# Reading a minibinder's interface, design by design

The target is a bacterial DUF35 domain-containing protein.

Target sequence: MTDCEMKRTELLSVTSGDMHQPYAYTLSRFGAEFLNSIRDEKKFFGVRCPQCGRVYVPPRSICGRCHVKMEERVPVSDEGEIVACAIVEFGFVDPNTGIARPVPYGTAFIRLDGADTALPHFLDSVDRAKVKVGARVKAVFEETRTGSIMDIKHFAVTDEY

Starting binder sequence: SLPRLRIEAKDFDELGEMLEFFRAILARAGASEEAMREIDRLKREYNENYRDEEKNRELVRRLKRLILKALGIRLEVVIHN

Backbone model:
Amino acid sequence: MTDCEMKRTELLSVTSGDMHQPYAYTLSRFGAEFLNSIRDEKKFFGVRCPQCGRVYVPPRSICGRCHVKMEERVPVSDEGEIVACAIVEFGFVDPNTGIARPVPYGTAFIRLDGADTALPHFLDSVDRAKVKVGARVKAVFEETRTGSIMDIKHFAVTDEY
Amino acid sequence: SLPRLRIEAKDFDELGEMLEFFRAILARAGASEEAMREIDRLKREYNENYRDEEKNRELVRRLKRLILKALGIRLEVVIHN
């Protein structure tokens, strides 16, 4: 293996599981509440901007458009629409955990009904006929939940072309 | 041959979420301070000009360069509109 091939191999060993761990890094001061609602009630909420009315899921402290503080929690559905998607075909291994999500896997930005923004998560399918912009999805929760974003096992594609 | 990631998106409204998503990936990967400043700059510029389609296309080009440099991933973004 050449030095160039070795370097490319090392880059490919960065874990694919981290595609959803970054989600936890973007959560605001509502992070614990959001994860607890999923863990304890299998429910989602967003926060509404008092100026423009935009509902952010995951919840955020400051409206990205109006730059005002947001405090009003709003329940949202566990069903939604794929507004962006990809099928990931390369593997990353998290050097801190030694775990990589098996490839290929589907991932999407999902706009839950009642929200104006999208959250990233895994899909239950890698079928290109199902993993499409506009497809309907429903959250599938782990039976045993720990308070992490992976308490959502994945979003199941319920309607597709 | 570098890994490829093709993201298909409904429109540029999803760019804000993509920038947040990639910022978190860069942070997890231990990206340089320069890379973190650039992703934060992209986020600010998107929020200031989110309706400007030409600026959004430029932001996508900058994001693609950033992700290639910092993560070694060839990013493609396809906007369906």

All structures and outcomes here are computed predictions, with no experimental confirmation.

## 1. E8S, F21R, A24L, I73E

In the starting binder, our first parent sequence, Glu8 pairs backbone to backbone with target Cys85. Phe21 rests on target Met19 and Phe109, Ile73 meets target Phe90 and Phe92, and Ala24 has no lasting contact. Do these replacements leave binding intact?

No, predicted binding is badly impaired, and no reliable pose emerges. Putting charges at two hydrophobic contacts is a plausible cause.

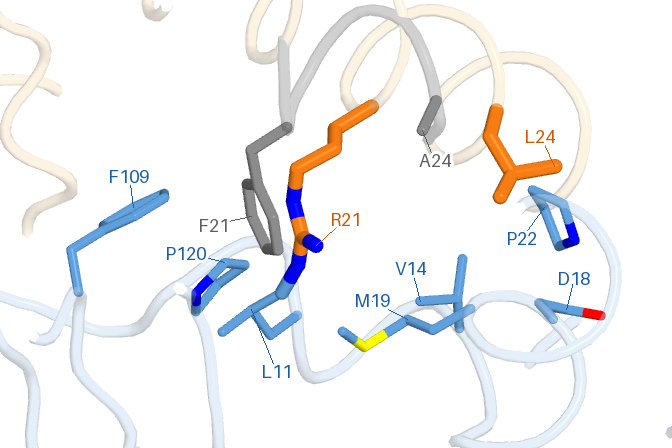
F21R and A24L near target Met19 and Phe109, with old side chains gray, new ones orange and target residues blue. These views use one predicted model apiece and draw its polar contacts as dashes; only those that persist from model to model count as bonds in the text.

## 2. K10E, R28E, N47E, Y50K

Binder Lys10 forms a salt bridge with target Glu81, and Tyr50 leans on target Arg65. Arg28 and Asn47 only graze the target. Is this design a worse binder than the parent sequence?

Yes, it is predicted to bind far worse and cannot be placed with confidence. Repulsion between Glu10 and target Glu81 may contribute.

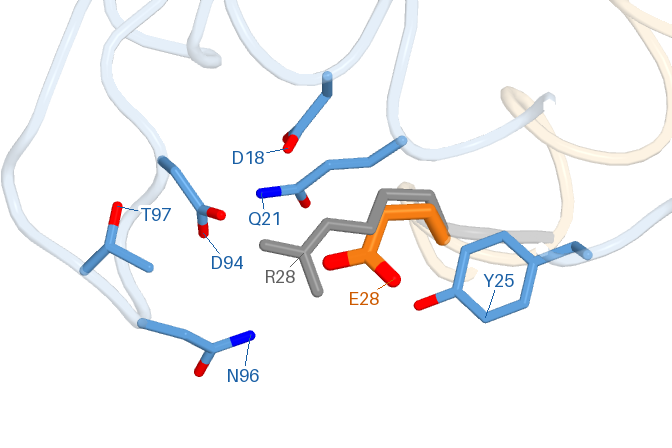
R28E, overlaid on the earlier pose, near target Gln21, Asp94 and Asn96.

## 3. D13Y, F21W

Binder Asp13 brushes target Arg65, while Phe21 lies against target Met19 and Phe109. True or false: this design binds less tightly than the parent sequence?

False; it is predicted to bind more tightly and becomes the parent sequence. Tyr13 still only brushes Arg65. Trp21 meets target Phe109 and Pro120 and hydrogen-bonds to the backbone of target His20. Its larger ring and NH donor may help, though neither replacement is tested alone.

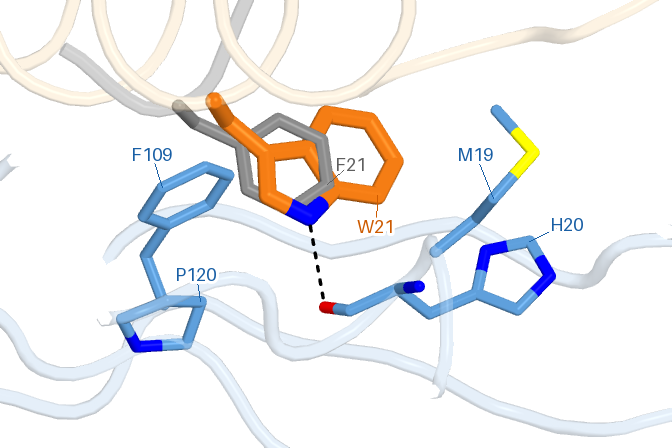
F21W with target Met19, His20, Phe109 and Pro120.

## 4. E14V

Glu14, in the binder's first helix, touches target Val83 and forms a salt bridge with target Arg111. Could E14V weaken the interaction?

Unlikely; it is predicted to strengthen it, and Val14 is carried forward. Valine nestles against target Val83, Ala84 and Phe109. The pose shifts, bringing binder Trp21 and Ile25 onto target Pro95, while Arg28 loses a salt bridge to target Asp94. Covering nonpolar surface apparently outweighs the lost charge pairs.

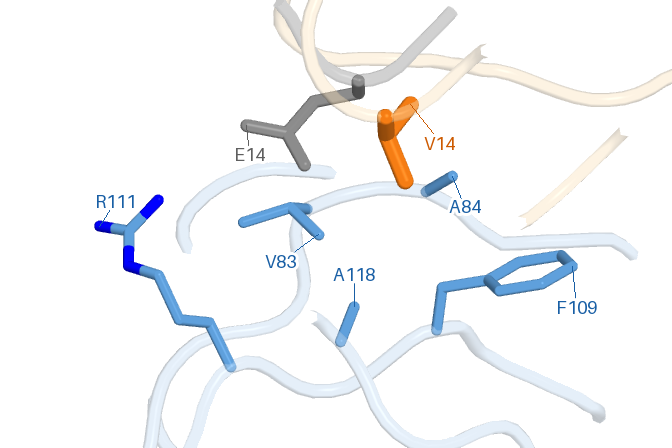
E14V with target Val83, Ala84, Phe109 and Arg111.

## 5. I25V, R28N, V60I, H80Q

Binder Ile25 contacts target Phe92 and Pro95, Arg28 meets target Gly98, and His80 meets target Val133. Val60 has no regular partner. Does this design attach better?

No, predicted attachment is about as before, so the parent sequence stays. Despite a shifted pose, Val25 and Gln80 keep the same partners, which may explain the tolerance. Asn28 only skims the target, and Ile60 remains unengaged.

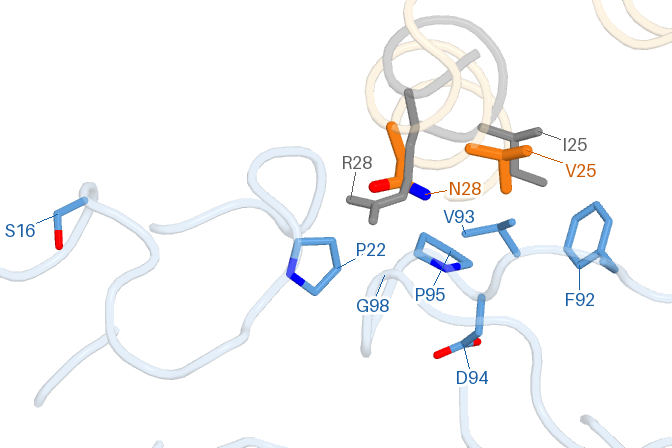
R28N and I25V near target Phe92, Pro95 and Gly98.

## 6. P3L, I7W, E8V, E20W

Binder Pro3 touches target Phe90. In the first strand, Ile7 grazes target Ala84 to Ala86 and Glu8 pairs with Cys85. Glu20 forms a salt bridge with target Arg60. Does binding survive these replacements intact?

No, predicted binding is impaired. Leu3 and Val8 preserve their contacts, and Trp7 spreads across the target's strands. But Trp20 trades the salt bridge for contact with target Tyr25, the pose shifts, and binder His80 leaves target Val133. These losses may outweigh the added packing.

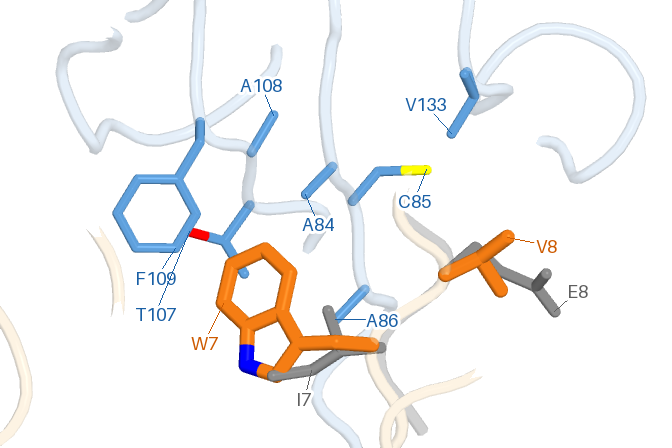
I7W and E8V with target Ala84, Cys85, Ala86 and Phe109.

## 7. Y13D, V77I

Binder Tyr13 lightly touches target Arg65, and Val77, in the second strand, makes no lasting contact. Is this a worse binder?

No, it is predicted to bind about the same, and the parent sequence stays. Asp13 forms salt bridges with target Arg54 and Arg65, while Ile77 adds no contact. The cost of stripping water from those charges may offset their attraction.

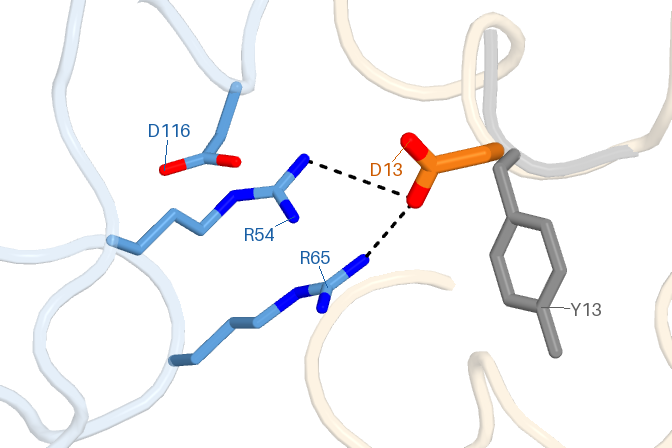
Y13D with target Arg54, Arg65 and Asp116.

## 8. P3K, G30Q

Both positions lie in binder loops, Pro3 against target Phe90 and Gly30 without a regular partner. True or false: this design binds less tightly?

False; modelled binding is roughly equal, and neither replacement is kept. The pose shifts, but Lys3 still meets Phe90, perhaps using its hydrocarbon stem in place of proline's ring.

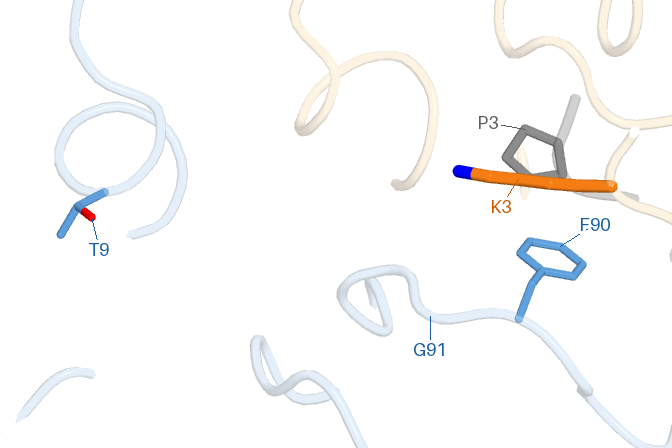
P3K near target Thr9, Phe90 and Gly91.

## 9. K10P, I25V, R28E, H80Q

Binder Lys10 pairs with target Glu81 and hydrogen-bonds backbone to backbone with target Val83. Ile25 covers target Phe92 and Pro95, while Arg28 and His80 meet target Gly98 and Val133, respectively. Could these replacements weaken the interaction?

Yes, they are predicted to weaken it greatly. Pro10, lacking a charge and a backbone NH, keeps only target Val133. In the shifted pose, Glu28 approaches the like-charged target Asp18, and Val25 and Gln80 disengage. Design 5 tolerates those last two replacements, so suspicion falls on K10P and R28E.

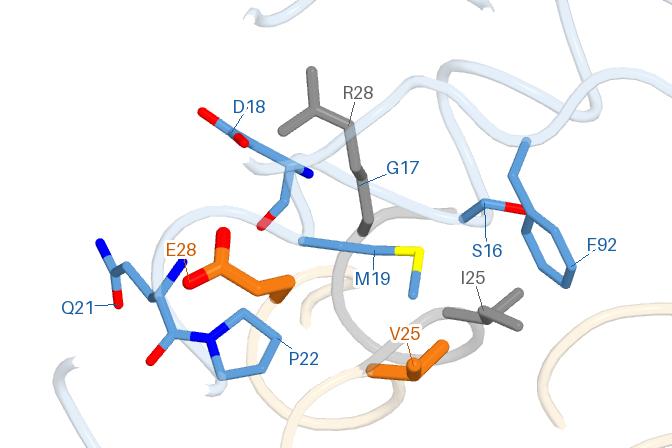
R28E and I25V near target Asp18, Met19 and Phe92.

## 10. A9W, R28T, A31Y, L71S

Binder Ala9 grazes target Val83, Ala84 and Val133, and Arg28 touches target Gly98. Ala31 and Leu71 have no lasting contacts. Would you say this design attaches better?

No, it is predicted to attach far less well. Trp9 still only grazes the surface. In a shifted pose, Thr28 meets target Gln21 and Tyr25, Tyr31 reaches target Lys7 and Arg8, and Ser71 touches target Leu11. These gains seem poor compensation as Val14 loses target Ala84 and Phe109, and Trp21 loses target Pro95.

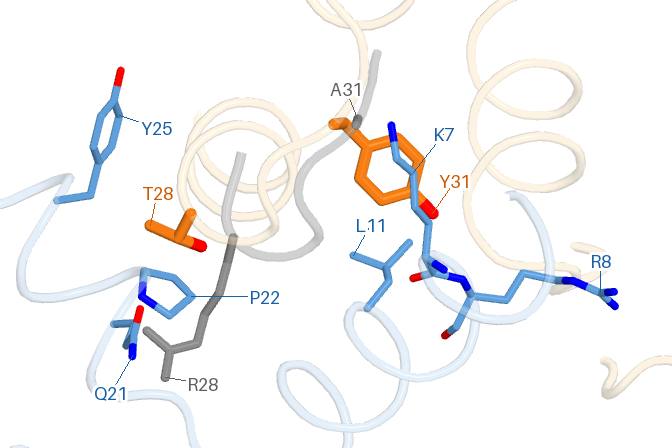
R28T and A31Y near target Lys7, Arg8, Gln21 and Tyr25, with the old binder overlaid on the new pose.

## 11. L5I, K10Y, E20K, A24V

Binder Leu5 and Ala24 rest on target Phe90 and Pro95, respectively, while Lys10 and Glu20 form salt bridges with target Glu81 and Arg60. Is binding left intact?

No, predicted binding suffers severely, and the binder sits differently. Tyr10 still hydrogen-bonds to target Glu81 and Val83, but Ile5 moves to target Val88 and Val24 loses contact. Both salt bridges disappear, and repulsion between Lys20 and target Arg60 may disfavor the earlier pose.

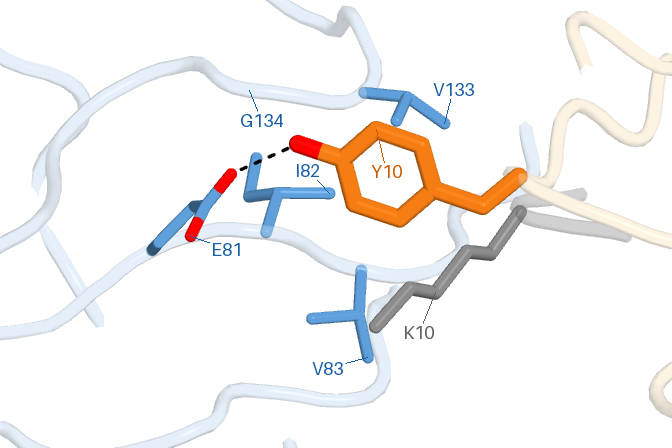
K10Y near target Glu81, Val83 and Val133, with the old binder overlaid on the new pose.

## 12. E17V, E20G, R28K, L71Y

Binder Glu17 lies against target Phe109, Thr117 and Ala118, hydrogen-bonding to the Ala118 backbone. Glu20 pairs with target Arg60, Arg28 touches target Gly98, and Leu71 is unengaged. Does this design bind worse?

Yes, far worse in the prediction. That hydrogen bond and the salt bridge vanish. As the pose shifts, binder Met18, Trp21 and Ile25 lose target Phe109, Pro95 and Phe92, respectively. Valine and glycine also favor helices less than glutamate does, so the first helix may lose both anchoring and stability.

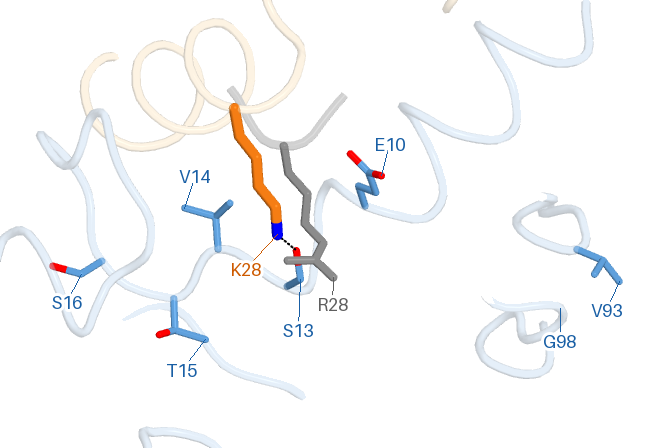
R28K near target Val14, Val93 and Gly98.

## 13. L5V, E8W, E20V, I73L

Binder Leu5 and Ile73 share target Phe90, with Ile73 also reaching Phe92. Glu8 pairs with the backbone of target Cys85, and Glu20 with target Arg60. True or false: this design binds less tightly?

True, its predicted binding is weaker. Trp8 keeps the backbone bond and adds packing, Leu73 retains Phe90, and binder Arg28 regains target Asp94. However, the Arg60 salt bridge is gone, Val5 scarcely reaches Phe90, and the shifted pose lifts binder Trp21 and Ile25 off target Pro95, losses that probably dominate.

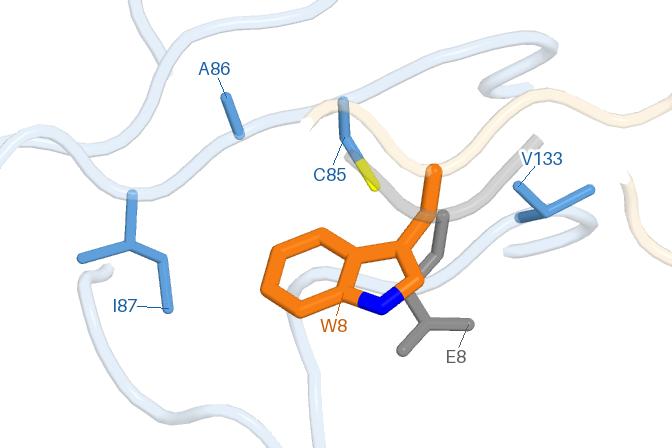
E8W with target Cys85, Ala86 and Ile87.

## 14. R28Q, H80V

Binder Arg28 sits against target Gly98, and His80 against target Val133. Could these replacements weaken the interaction?

Unlikely; it is expected to stay similar, and the parent sequence is retained. Gln28 finds target Val93 and Val80 keeps Val133, suggesting that neither original side chain is essential.

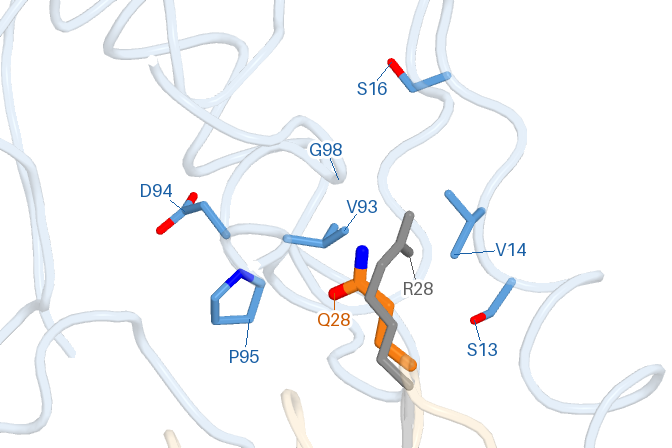
R28Q near target Val93, Pro95 and Gly98.

## 15. Y13D, I25A, A27H, K64E

Binder Tyr13 skims target Arg65, and Ile25 covers target Phe92 and Pro95. Ala27 and Lys64 lack regular partners. Does the binder now attach better?

Yes, it is predicted to attach better, and this becomes the parent sequence. Asp13 forms salt bridges with target Arg54 and Arg65, His27 brushes target Thr15, and Glu64 is unengaged. Ala25 keeps target Pro95, which binder Arg28 now also touches, hydrogen-bonding to its backbone. The smaller alanine may make room for this, but no replacement is isolated, and the same Asp13 salt bridges bring no clear gain in design 7.

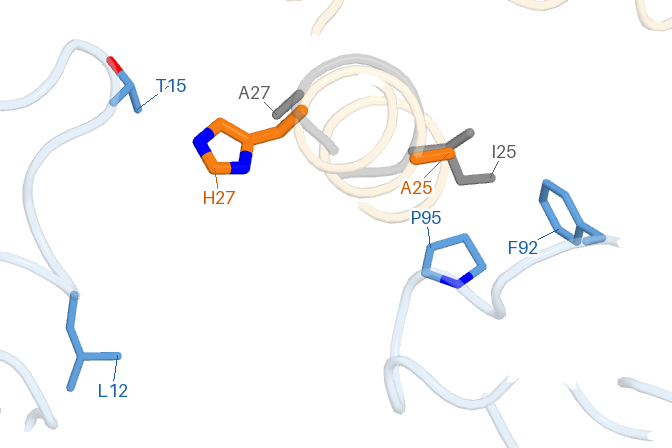
I25A and A27H with target Thr15, Phe92 and Pro95.

## 16. N47Y, H80R

Asn47, in the binder's second helix, grazes target Gly64, while His80 touches target Val133. Is this design a worse binder?

No, predicted binding is about the same, so the parent sequence stands. Arg80 keeps Val133, and Tyr47 settles against Gly64. The contacts do not explain why the extra packing brings no benefit.

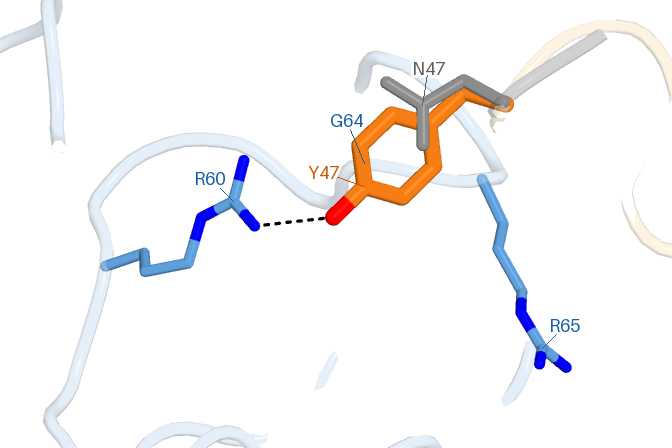
N47Y near target Arg60, Gly64 and Arg65.

## What this target asks of a binder

Design 15 is the best overall, with far better predicted binding than the start. It carries E14V, F21W, I25A, A27H and K64E, with position 13 back to aspartate.

Final sequence: SLPRLRIEAKDFDVLGEMLEWFRAALHRAGASEEAMREIDRLKREYNENYRDEEKNRELVRRLERLILKALGIRLEVVIHN

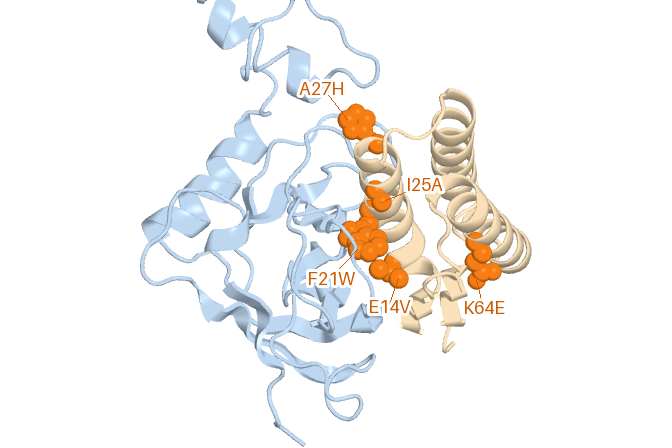
The final complex, with the target pale blue, the binder pale orange and side chains that differ from the start as orange spheres.

The predictions favor a first helix that covers the target's nonpolar surface: valine at binder position 14 against target Val83, Ala84 and Phe109, Met18 on Phe109, and a large aromatic at 21 reaching target Phe92, Pro95, Phe109 and Pro120. Small side chains suffice at 24 and 25, beside Pro95. Only E14V is tested alone, so the other preferences are inferred.

Around this patch, the favored designs keep polar anchors. Binder positions 8 and 10 pair with the backbone of target Cys85 and Val83, and binder Lys10, Glu17 and Glu20 engage target Glu81, Ala118 and Arg60, respectively. The binder's hydrophobic Leu5 and Ile73 cover target Phe90. Binder positions 3, 13 and 80 are more permissive, and 28 tolerates neutral amides.

The predictions argue against charges at binder positions 21 and 73, glutamate at 28, and replacing Lys10 or Glu20, each seen only in designs with weaker computed binding. They also disfavor bulky additions whose new contacts come at the expense of established ones.